Client: The target is the putative REP-associated tyrosine transposase from Haemophilus influenzae: MSNYRRDFTKGGLYFFTIVLQDRTKSYLTDYINEFRSAYKQTCEHYPFETVAICILPDHIHLLMQLPENDDNYAIRIAYLKTQFTRQLPKECRQFNKNRQKYRESGIWQRRFWEHLIRDDKDLANHLDYIYYNPVKHGYVEVVKDWPYSSFHRDVKAEIYPEDWGGNPDLKIKGDI

The starting nanobody, numbered sequentially along its chain, is: QLQLVESGGGLVQPGGSLRLSCEASGFTFDFPLSAWYRQAPGKQRELVAFIYYGGYTNYADSVKGRFTISRDNAKNTVYLQMNSLRPEDTAIYYCAKRRSRGIDSYIDYWGKGTPVTVSS

Co-folded model of the target and the binder:
């Protein structure tokens, strides 16, 4: 049960939590257009399918389906982090660089949570967790009011009802 | 060149069964989401069932316990087993497959539909 063990499965469906180093900042939503650009570049350069994503001010929850015969989620996350960081205003990077006198990276936490989805219930729980997360954190009172997720895509596809109330007591590892 | 072809529809008596098939051709890539939709005359198209790549399934309340969605990846085919059919199941049934290389939308592929009529 080592935090350094990564679960490498080719063609796997993975849940990630990826977090800013300074959690008092709201860079992901303040610079949502830059994030969308970085995300698009990542999907084009290192293809994967977005099963679900929610973008919070200081962290991301992502369900990533890797292509068959590909287990390299790490390069995808690294590329995403890099492409986003390069688009941030200079003062954001200078501030984090000053905090980095003792560390190499200042925008993102070095580690991210990863979890291989194992079965149908596990997938359903992680989907529900991802889409309820903005309500859980108190950014909005109802799920449909959060604009920075794939929830609305899934409402259009009738996977979720627009007025879905969430699963507020659900707990998963990699929360926060 | 990319095609979804539904088959297995037809006329059936109430209480009967049909199995719909959706064969994908020209695709070199598994889709994260496959679904069956239906559209009855004068009504909006509605979701019947979906299946995620990992096998997770979900059903509209009106078909739970009667319909089963499944897939055969070797044949690149998705199925809808429909049991205990009712007249209100009468519709054109459509197969949809979806991919997403982004946040806000699916790229959808649709079949042409296969009609199902449930009547005595």
């Amino acid at each position: 049960m080592s935090n350094y063990r990564r679960d490498f499965t080719k063609g796997g469906l993975y849940f990630f939590t990826i977090v800013l180093q300074d959690r008092t900042k709201s860079y992901l939503t303040d610079y949502i257009n830059e994030f969308r650009s970085a995300y698009k570049q990542t999907c084009e350069h290192y293809p994967f399918e977005t099963v679900a994503i929610c973008i919070l001010p200081d962290h991301i929850h992502l369900l990533m389906q890797l292509p068959e015969n590909d287990d390299n989620y790490a390069i995808r996350i690294a590329y995403l982090k890099t492409q986003f960081t390069r688009q941030l205003p200079k003062e954001c990077r200078q501030f984090n660089k000053n905090r980095q006198k003792y560390r190499e990276s200042g925008i993102w936490q070095r580690r991210f949570w990863e979890h291989l989805i194992r079965d149908d219930k596990d997938l359903a729980n992680h989907l529900d967790y991802i889409y309820y997360n903005p309500v859980k954190h108190g950014y909005v009172e109802v799920v449909k009011d959060w604009p920075y997720s794939s929830f609305h895509r899934d409402v259009k596809a009738e996977i979720y009802p627009e007025d879905w109330g969430g699963n507020p007591d659900l707990k998963i590892k990699g929360d926060i | 060149q990319l095609q979804l072809v539904e088959s297995g529809g037809g006329l059936v008596q109430p209480g009967g069964s049909l199995r719909l098939s959706c064969e994908a051709s020209g695709f070199t890539f598994d889709f994260p989401l496959s679904a069956w939709y239906r559209q009855a005359p004068g009504k909006q198209r509605e979701l019947v069932a979906f299946i995620y790549y990992g096998g997770y399934t979900n059903y509209a309340d009106s078909v739970k316990g009667r319909f089963t969605i499944s897939r055969d990846n070797a044949k690149n085919t998705v199925y809808l087993q429909m049991n205990s059919l009712r007249p209100e199941d009468t519709a054109i049934y459509y197969c949809a497959k979806r991919r997403s290389r982004g946040i806000d939308s699916y790229i959808d592929y649709w079949g042409k539909g296969t009609p199902v009529t449930v009547s005595s």

Consultant: Every structure and binding effect here is inferred by computation, not observed.

Client: What does P32->Y, in the nanobody's CDR1, do?

Consultant: Predicted binding is stronger, and this candidate becomes the template for further replacements. Proline rests against the target's E49. Tyrosine keeps that contact, reaches the target's V51 and R153, and hydrogen-bonds to R153. Its reach probably outweighs the hydrogen bonds that the binder's Y106 loses.

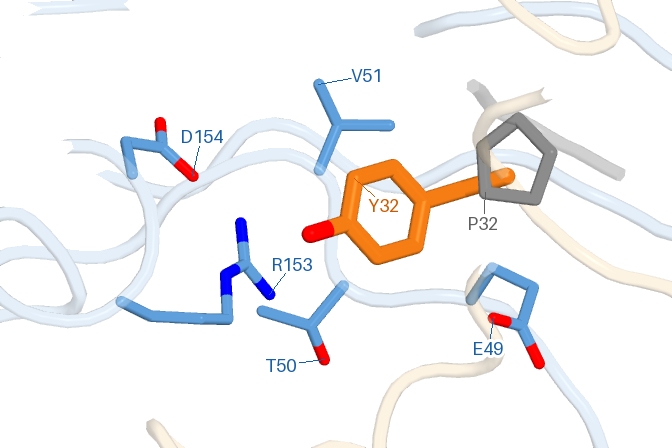
P32->Y, with the old side chain gray, the new one orange, and target residues including E49, V51 and R153 blue. Throughout, dashed lines are the polar contacts of just the one model drawn; only those that persist from model to model count as bonds in the text.

Client: What about Y32->F, with R98->Y and Y106->M in CDR3?

Consultant: That candidate is inferior by the score. Positions 32 and 98 both lose hydrogen bonds to the target's R153, though M106 still lies against it and Y98 meets target A157. Removing a positive charge near R153 apparently does not compensate.

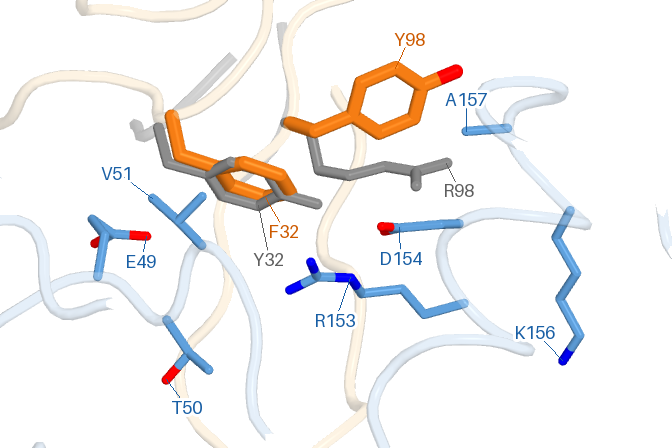
Y32->F and R98->Y, with target V51, R153 and A157.

Client: And Y32->F alone?

Consultant: Predicted binding is about the same, so Y32 stays. The ring still touches the target's E49 and V51 but leaves R153. The hydroxyl seems dispensable, suggesting that the previous setback involves the CDR3 replacements.

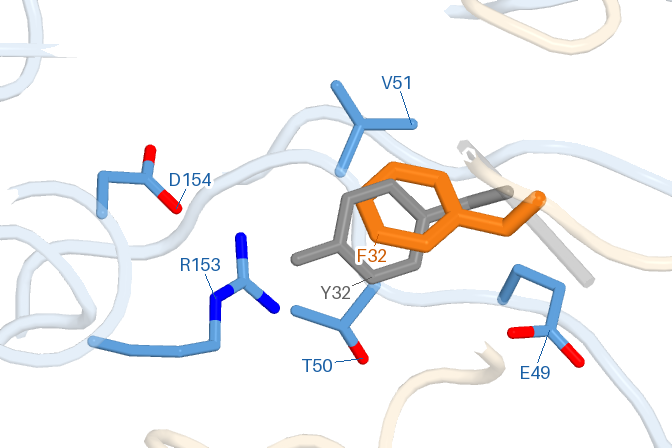
Y32->F beside target E49, V51 and R153.

Client: How does S100->N fare in CDR3?

Consultant: It is level with the template by the score. Serine already hydrogen-bonds to the target's E49 and T50 backbone. Asparagine does likewise and adds a bond to R153, with no evident benefit.

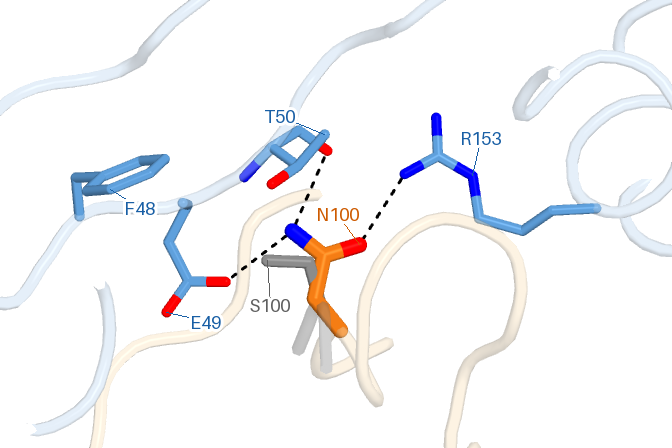
S100->N near target E49, T50 and R153.

Client: What happens with R98->I?

Consultant: The complex's predicted stability is essentially unchanged. Arginine hydrogen-bonds to the backbone of target R153 but brings two positive charges together. Isoleucine removes both bond and repulsion, which may cancel out.

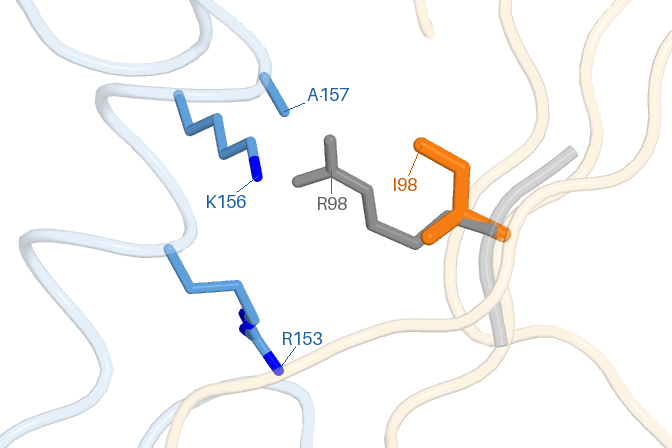
R98->I with target R153, K156 and A157.

Client: And R99->K, next door?

Consultant: Predicted binding is far weaker. Arginine only grazes the target's E49, whereas lysine forms a salt bridge with it. Meanwhile the binder's Y32 loses target R153, and its Y52 loses target V51. Preserving the charge can apparently still disturb contacts elsewhere.

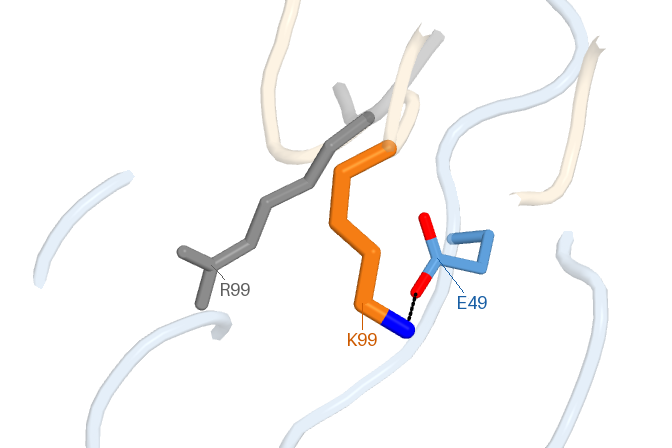
R99->K beside target E49.

Client: What about Y56->F in CDR2 with I103->W in CDR3?

Consultant: The pair is slightly superior by the score and becomes the template. F56 keeps target L123 and exchanges D120 for L13, I117 and D119, a more hydrophobic setting suited to a plain ring. Tryptophan retains isoleucine's contacts with target F35, R36, Y39, I53 and I55, and adds I32. Either replacement could supply the gain.

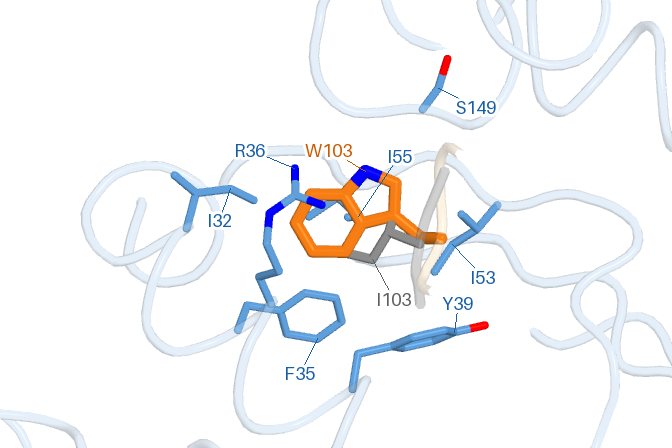
I103->W among target I32, F35, R36, Y39, I53 and I55.

Client: How does Y53->E in CDR2 do alongside R99->K?

Consultant: Together they are predicted to destabilize the complex. Y53 lies against the target's Q65 and hydrogen-bonds to E68. Glutamate loses both and brings negative charge to an acidic area, while K99 finds no lasting partner. Since lysine is unfavorable alone, glutamate's share is unclear.

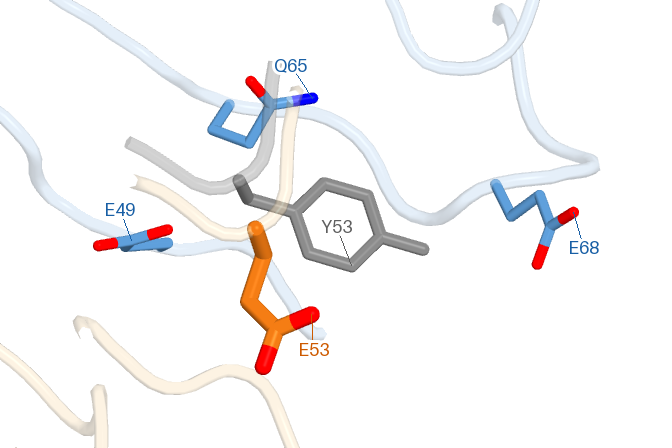
Y53->E near target E49, Q65 and E68.

Client: Suppose F56->Y and W103->I are combined with R99->Q?

Consultant: Predicted binding hardly changes, and the template stands. Y56 holds the same target patch and adds a hydrogen bond to the I117 backbone, while I103 gives up only target I32. Glutamine, like arginine, just brushes target E49.

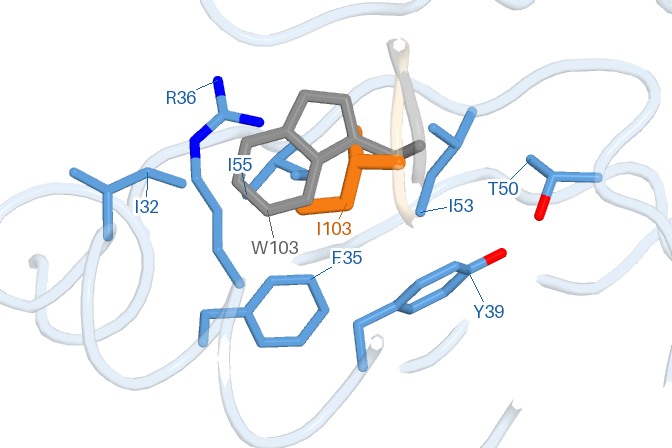
W103->I among target I32, F35, Y39 and I53.

Client: What of R99->H, S105->W and Y106->D, all in CDR3?

Consultant: The result is inferior by the score. D106 gains a salt bridge to target R153 but lacks tyrosine's contacts with K156 and A157. H99 and W105 offer little contact, and the nanobody shifts, pulling its Y32 off its target partners. One new charge pair seems insufficient compensation.

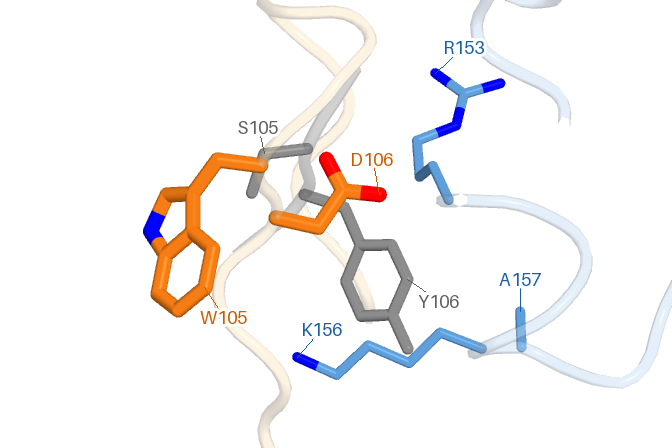
Y106->D and S105->W near target R153, K156 and A157.

Client: And D30->S in CDR1 with D108->E in CDR3?

Consultant: The candidate ties with the template by the score. Position 30 only skims the target, and neither acid at 108 engages it steadily, so there is probably little to gain or lose.

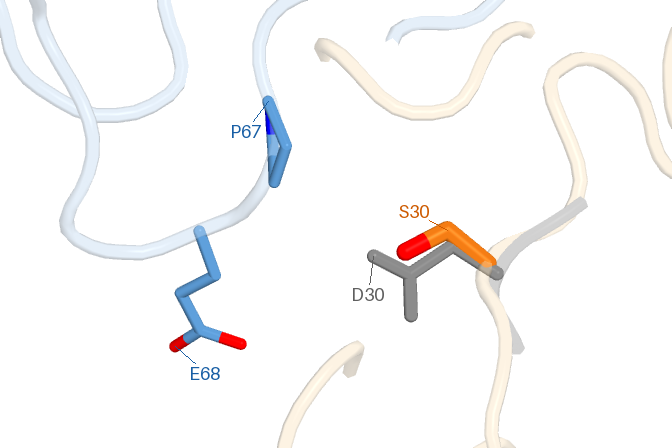
D30->S near target P67 and E68.

Client: What follows from F56->M and Y106->L?

Consultant: Predicted binding is much weaker. Methionine loses the target's L13 and L123 and lies along the mostly charged stretch from I117 to D120. Leucine keeps target R153 and A157 but loses K156. Flat rings may fit these surfaces better, though the two effects cannot be separated.

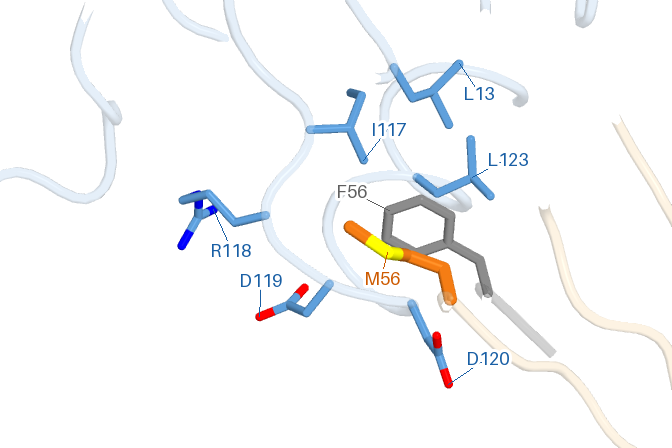
F56->M with target L13, I117, D120 and L123.

Client: How about R99->K with Y106->A?

Consultant: This is predicted to destabilize the complex. Alanine still touches the target's R153, K156 and A157, but the nanobody repositions, and its T57 loses a hydrogen bond to target D120. K99 has no stable partner. Either the lysine or the missing ring could be responsible.

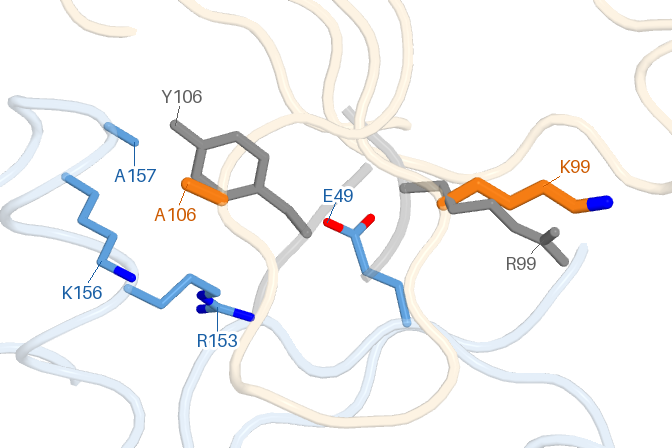
Y106->A and R99->K with target E49, R153 and A157.

Client: And swapping the aromatics, Y32->F and F56->Y?

Consultant: Predicted binding is probably weaker. F32 loses target V51, while Y56 moves from target L13 and I117 toward D120 and A124. The binder's T57 and Y37 also lose hydrogen bonds. Each replacement is tolerated in another candidate, so any penalty seems to depend on context.

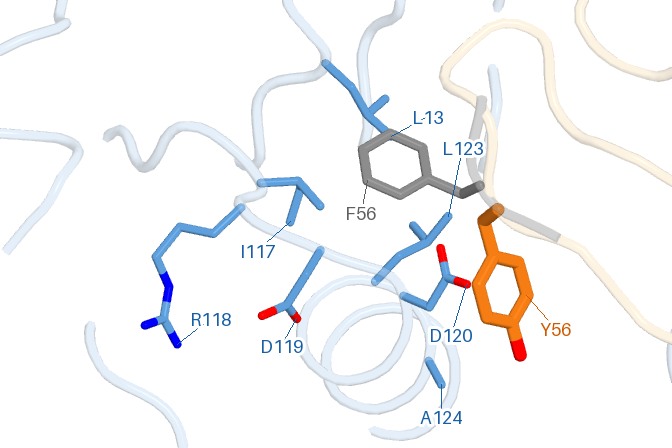
F56->Y with target L13, I117, D120 and A124.

Client: What does W103->Q do alone?

Consultant: It is far inferior by the score. No reliable binding arrangement emerges, so glutamine's contacts cannot be described. Tryptophan occupies a largely hydrophobic target pocket including F35, Y39, I53 and I55. Since isoleucine also serves there, the likely problem is putting a polar amide in place of nonpolar bulk.

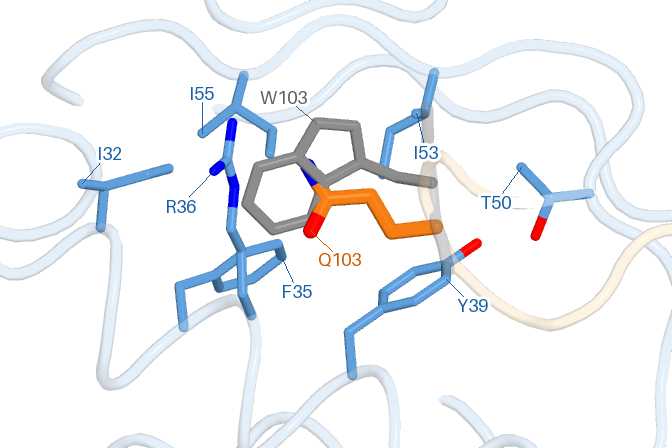
W103->Q with target F35, Y39, I53 and I55.

Client: What about Y53->V, F56->Y and W103->I together?

Consultant: Predicted binding is comparable to the template's. Valine keeps target Q65 without the bond to E68, Y56 settles along the target helix from D120 to L127, and isoleucine retains most of the pocket contacts. All three preserve some packing, which may explain the tolerance.

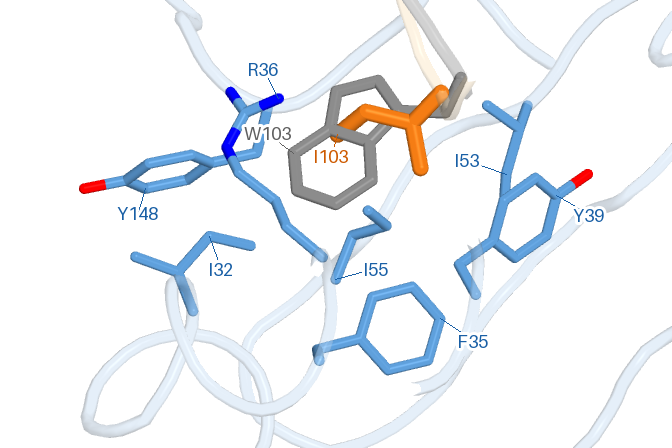
W103->I among target R36, Y39, I53 and I55.

Client: How do R98->L, R99->K and S105->G fare in CDR3?

Consultant: They are predicted to stabilize the complex, and this candidate becomes the template. Their own contacts do not explain it: L98 touches target A157 less than arginine does, K99 has no steady partner, and G105, like serine, only grazes target R153.

Elsewhere, the binder's F31 settles onto target P47, F48 and E49 as its Y32 withdraws, but similar exchanges occur in inferior candidates. Less positive charge or a more flexible loop might help. No single replacement can take the credit, and R99->K alone is strongly unfavorable on an earlier template.

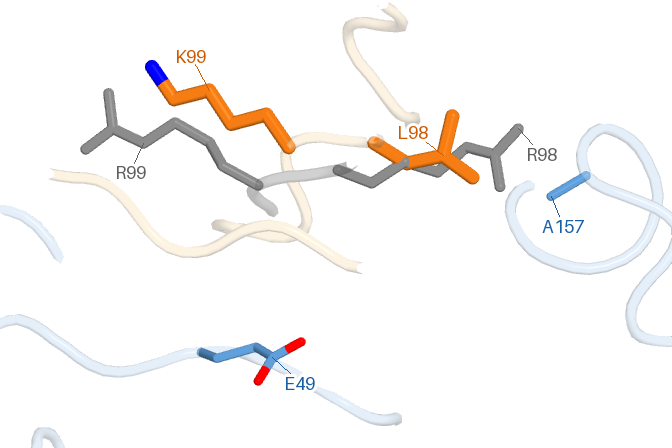
R98->L and R99->K with target E49 and A157.

Client: And F56->Y with G105->D?

Consultant: By the score it is a draw, so the template stays. Tyrosine keeps the ring's contacts and hydrogen-bonds to the target's I117 backbone, while aspartate forms a salt bridge with target K156. The cost of stripping water from these polar groups may offset their new bonds.

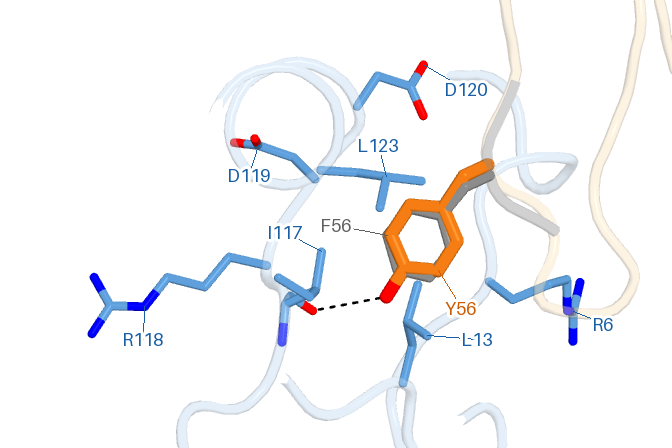
F56->Y beside target L13, I117, D119 and L123.

Client: What about Y53->V, D104->Q and Y106->I?

Consultant: Predicted binding is weaker. Valine loses the target's P67 and E68, glutamine reduces the salt bridge with target R36 to a hydrogen bond, and isoleucine cannot make tyrosine's hydrogen bonds to target R153 and D154. The nanobody also moves, dislodging its F31. Valine's earlier tolerance hints that the CDR3 replacements matter more.

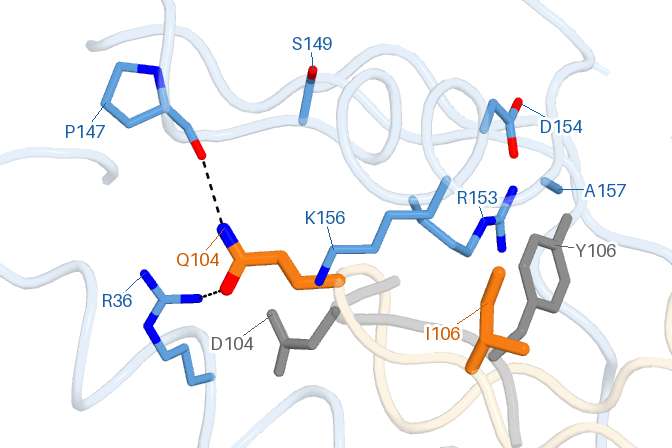
Y106->I and D104->Q with target R36, R153 and D154.

Client: Which design is best overall?

Consultant: The one carrying P32->Y, Y56->F, R98->L, R99->K, I103->W and S105->G. Its interface is modelled with confidence, and its predicted binding is far stronger than the starting design's: QLQLVESGGGLVQPGGSLRLSCEASGFTFDFYLSAWYRQAPGKQRELVAFIYYGGFTNYADSVKGRFTISRDNAKNTVYLQMNSLRPEDTAIYYCAKLKSRGWDGYIDYWGKGTPVTVSS

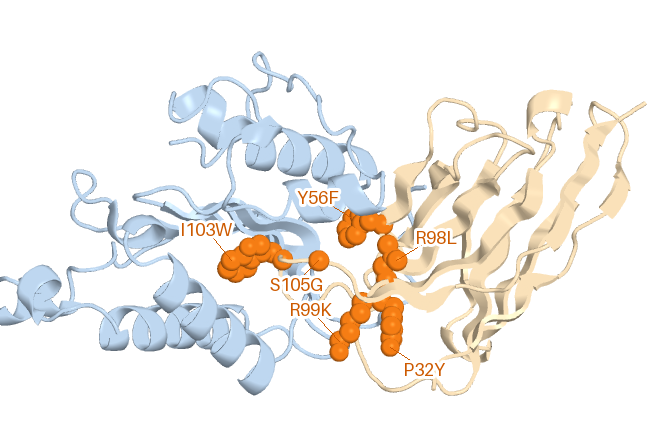
The final complex, with the target pale blue, the binder pale orange, and side chains that differ from the start as orange spheres.

Client: So what does this target want from a binder?

Consultant: Most clearly, the predictions favor a hydrophobic side chain at binder position 103, tryptophan or isoleucine, in the target pocket around Y39, I53 and I55. They also favor an aromatic ring at 56, against target L123. On evidence from combined replacements, they prefer aspartate at 104, paired with target R36, and tyrosine at 106, which both packs and hydrogen-bonds around target R153. At 32, an aromatic ring is favored over proline, although neighboring F31 holds the target's P47 to E49 stretch in the final model.

The binder's Y52, Y53 and T57 add support, while its Y37, L47 and F50 meet target A157 to I159 and its R71 pairs with target D7. Of these, only Y53 is varied.

The predictions argue against glutamine at 103 and, less directly, against removing the rings at 56 and 106. Lysine at 99 is favored only alongside L98 and G105. Extra hydrogen bonds and salt bridges often bring no predicted gain, so the favored approach is to protect the hydrophobic packing and judge CDR3 replacements in combination.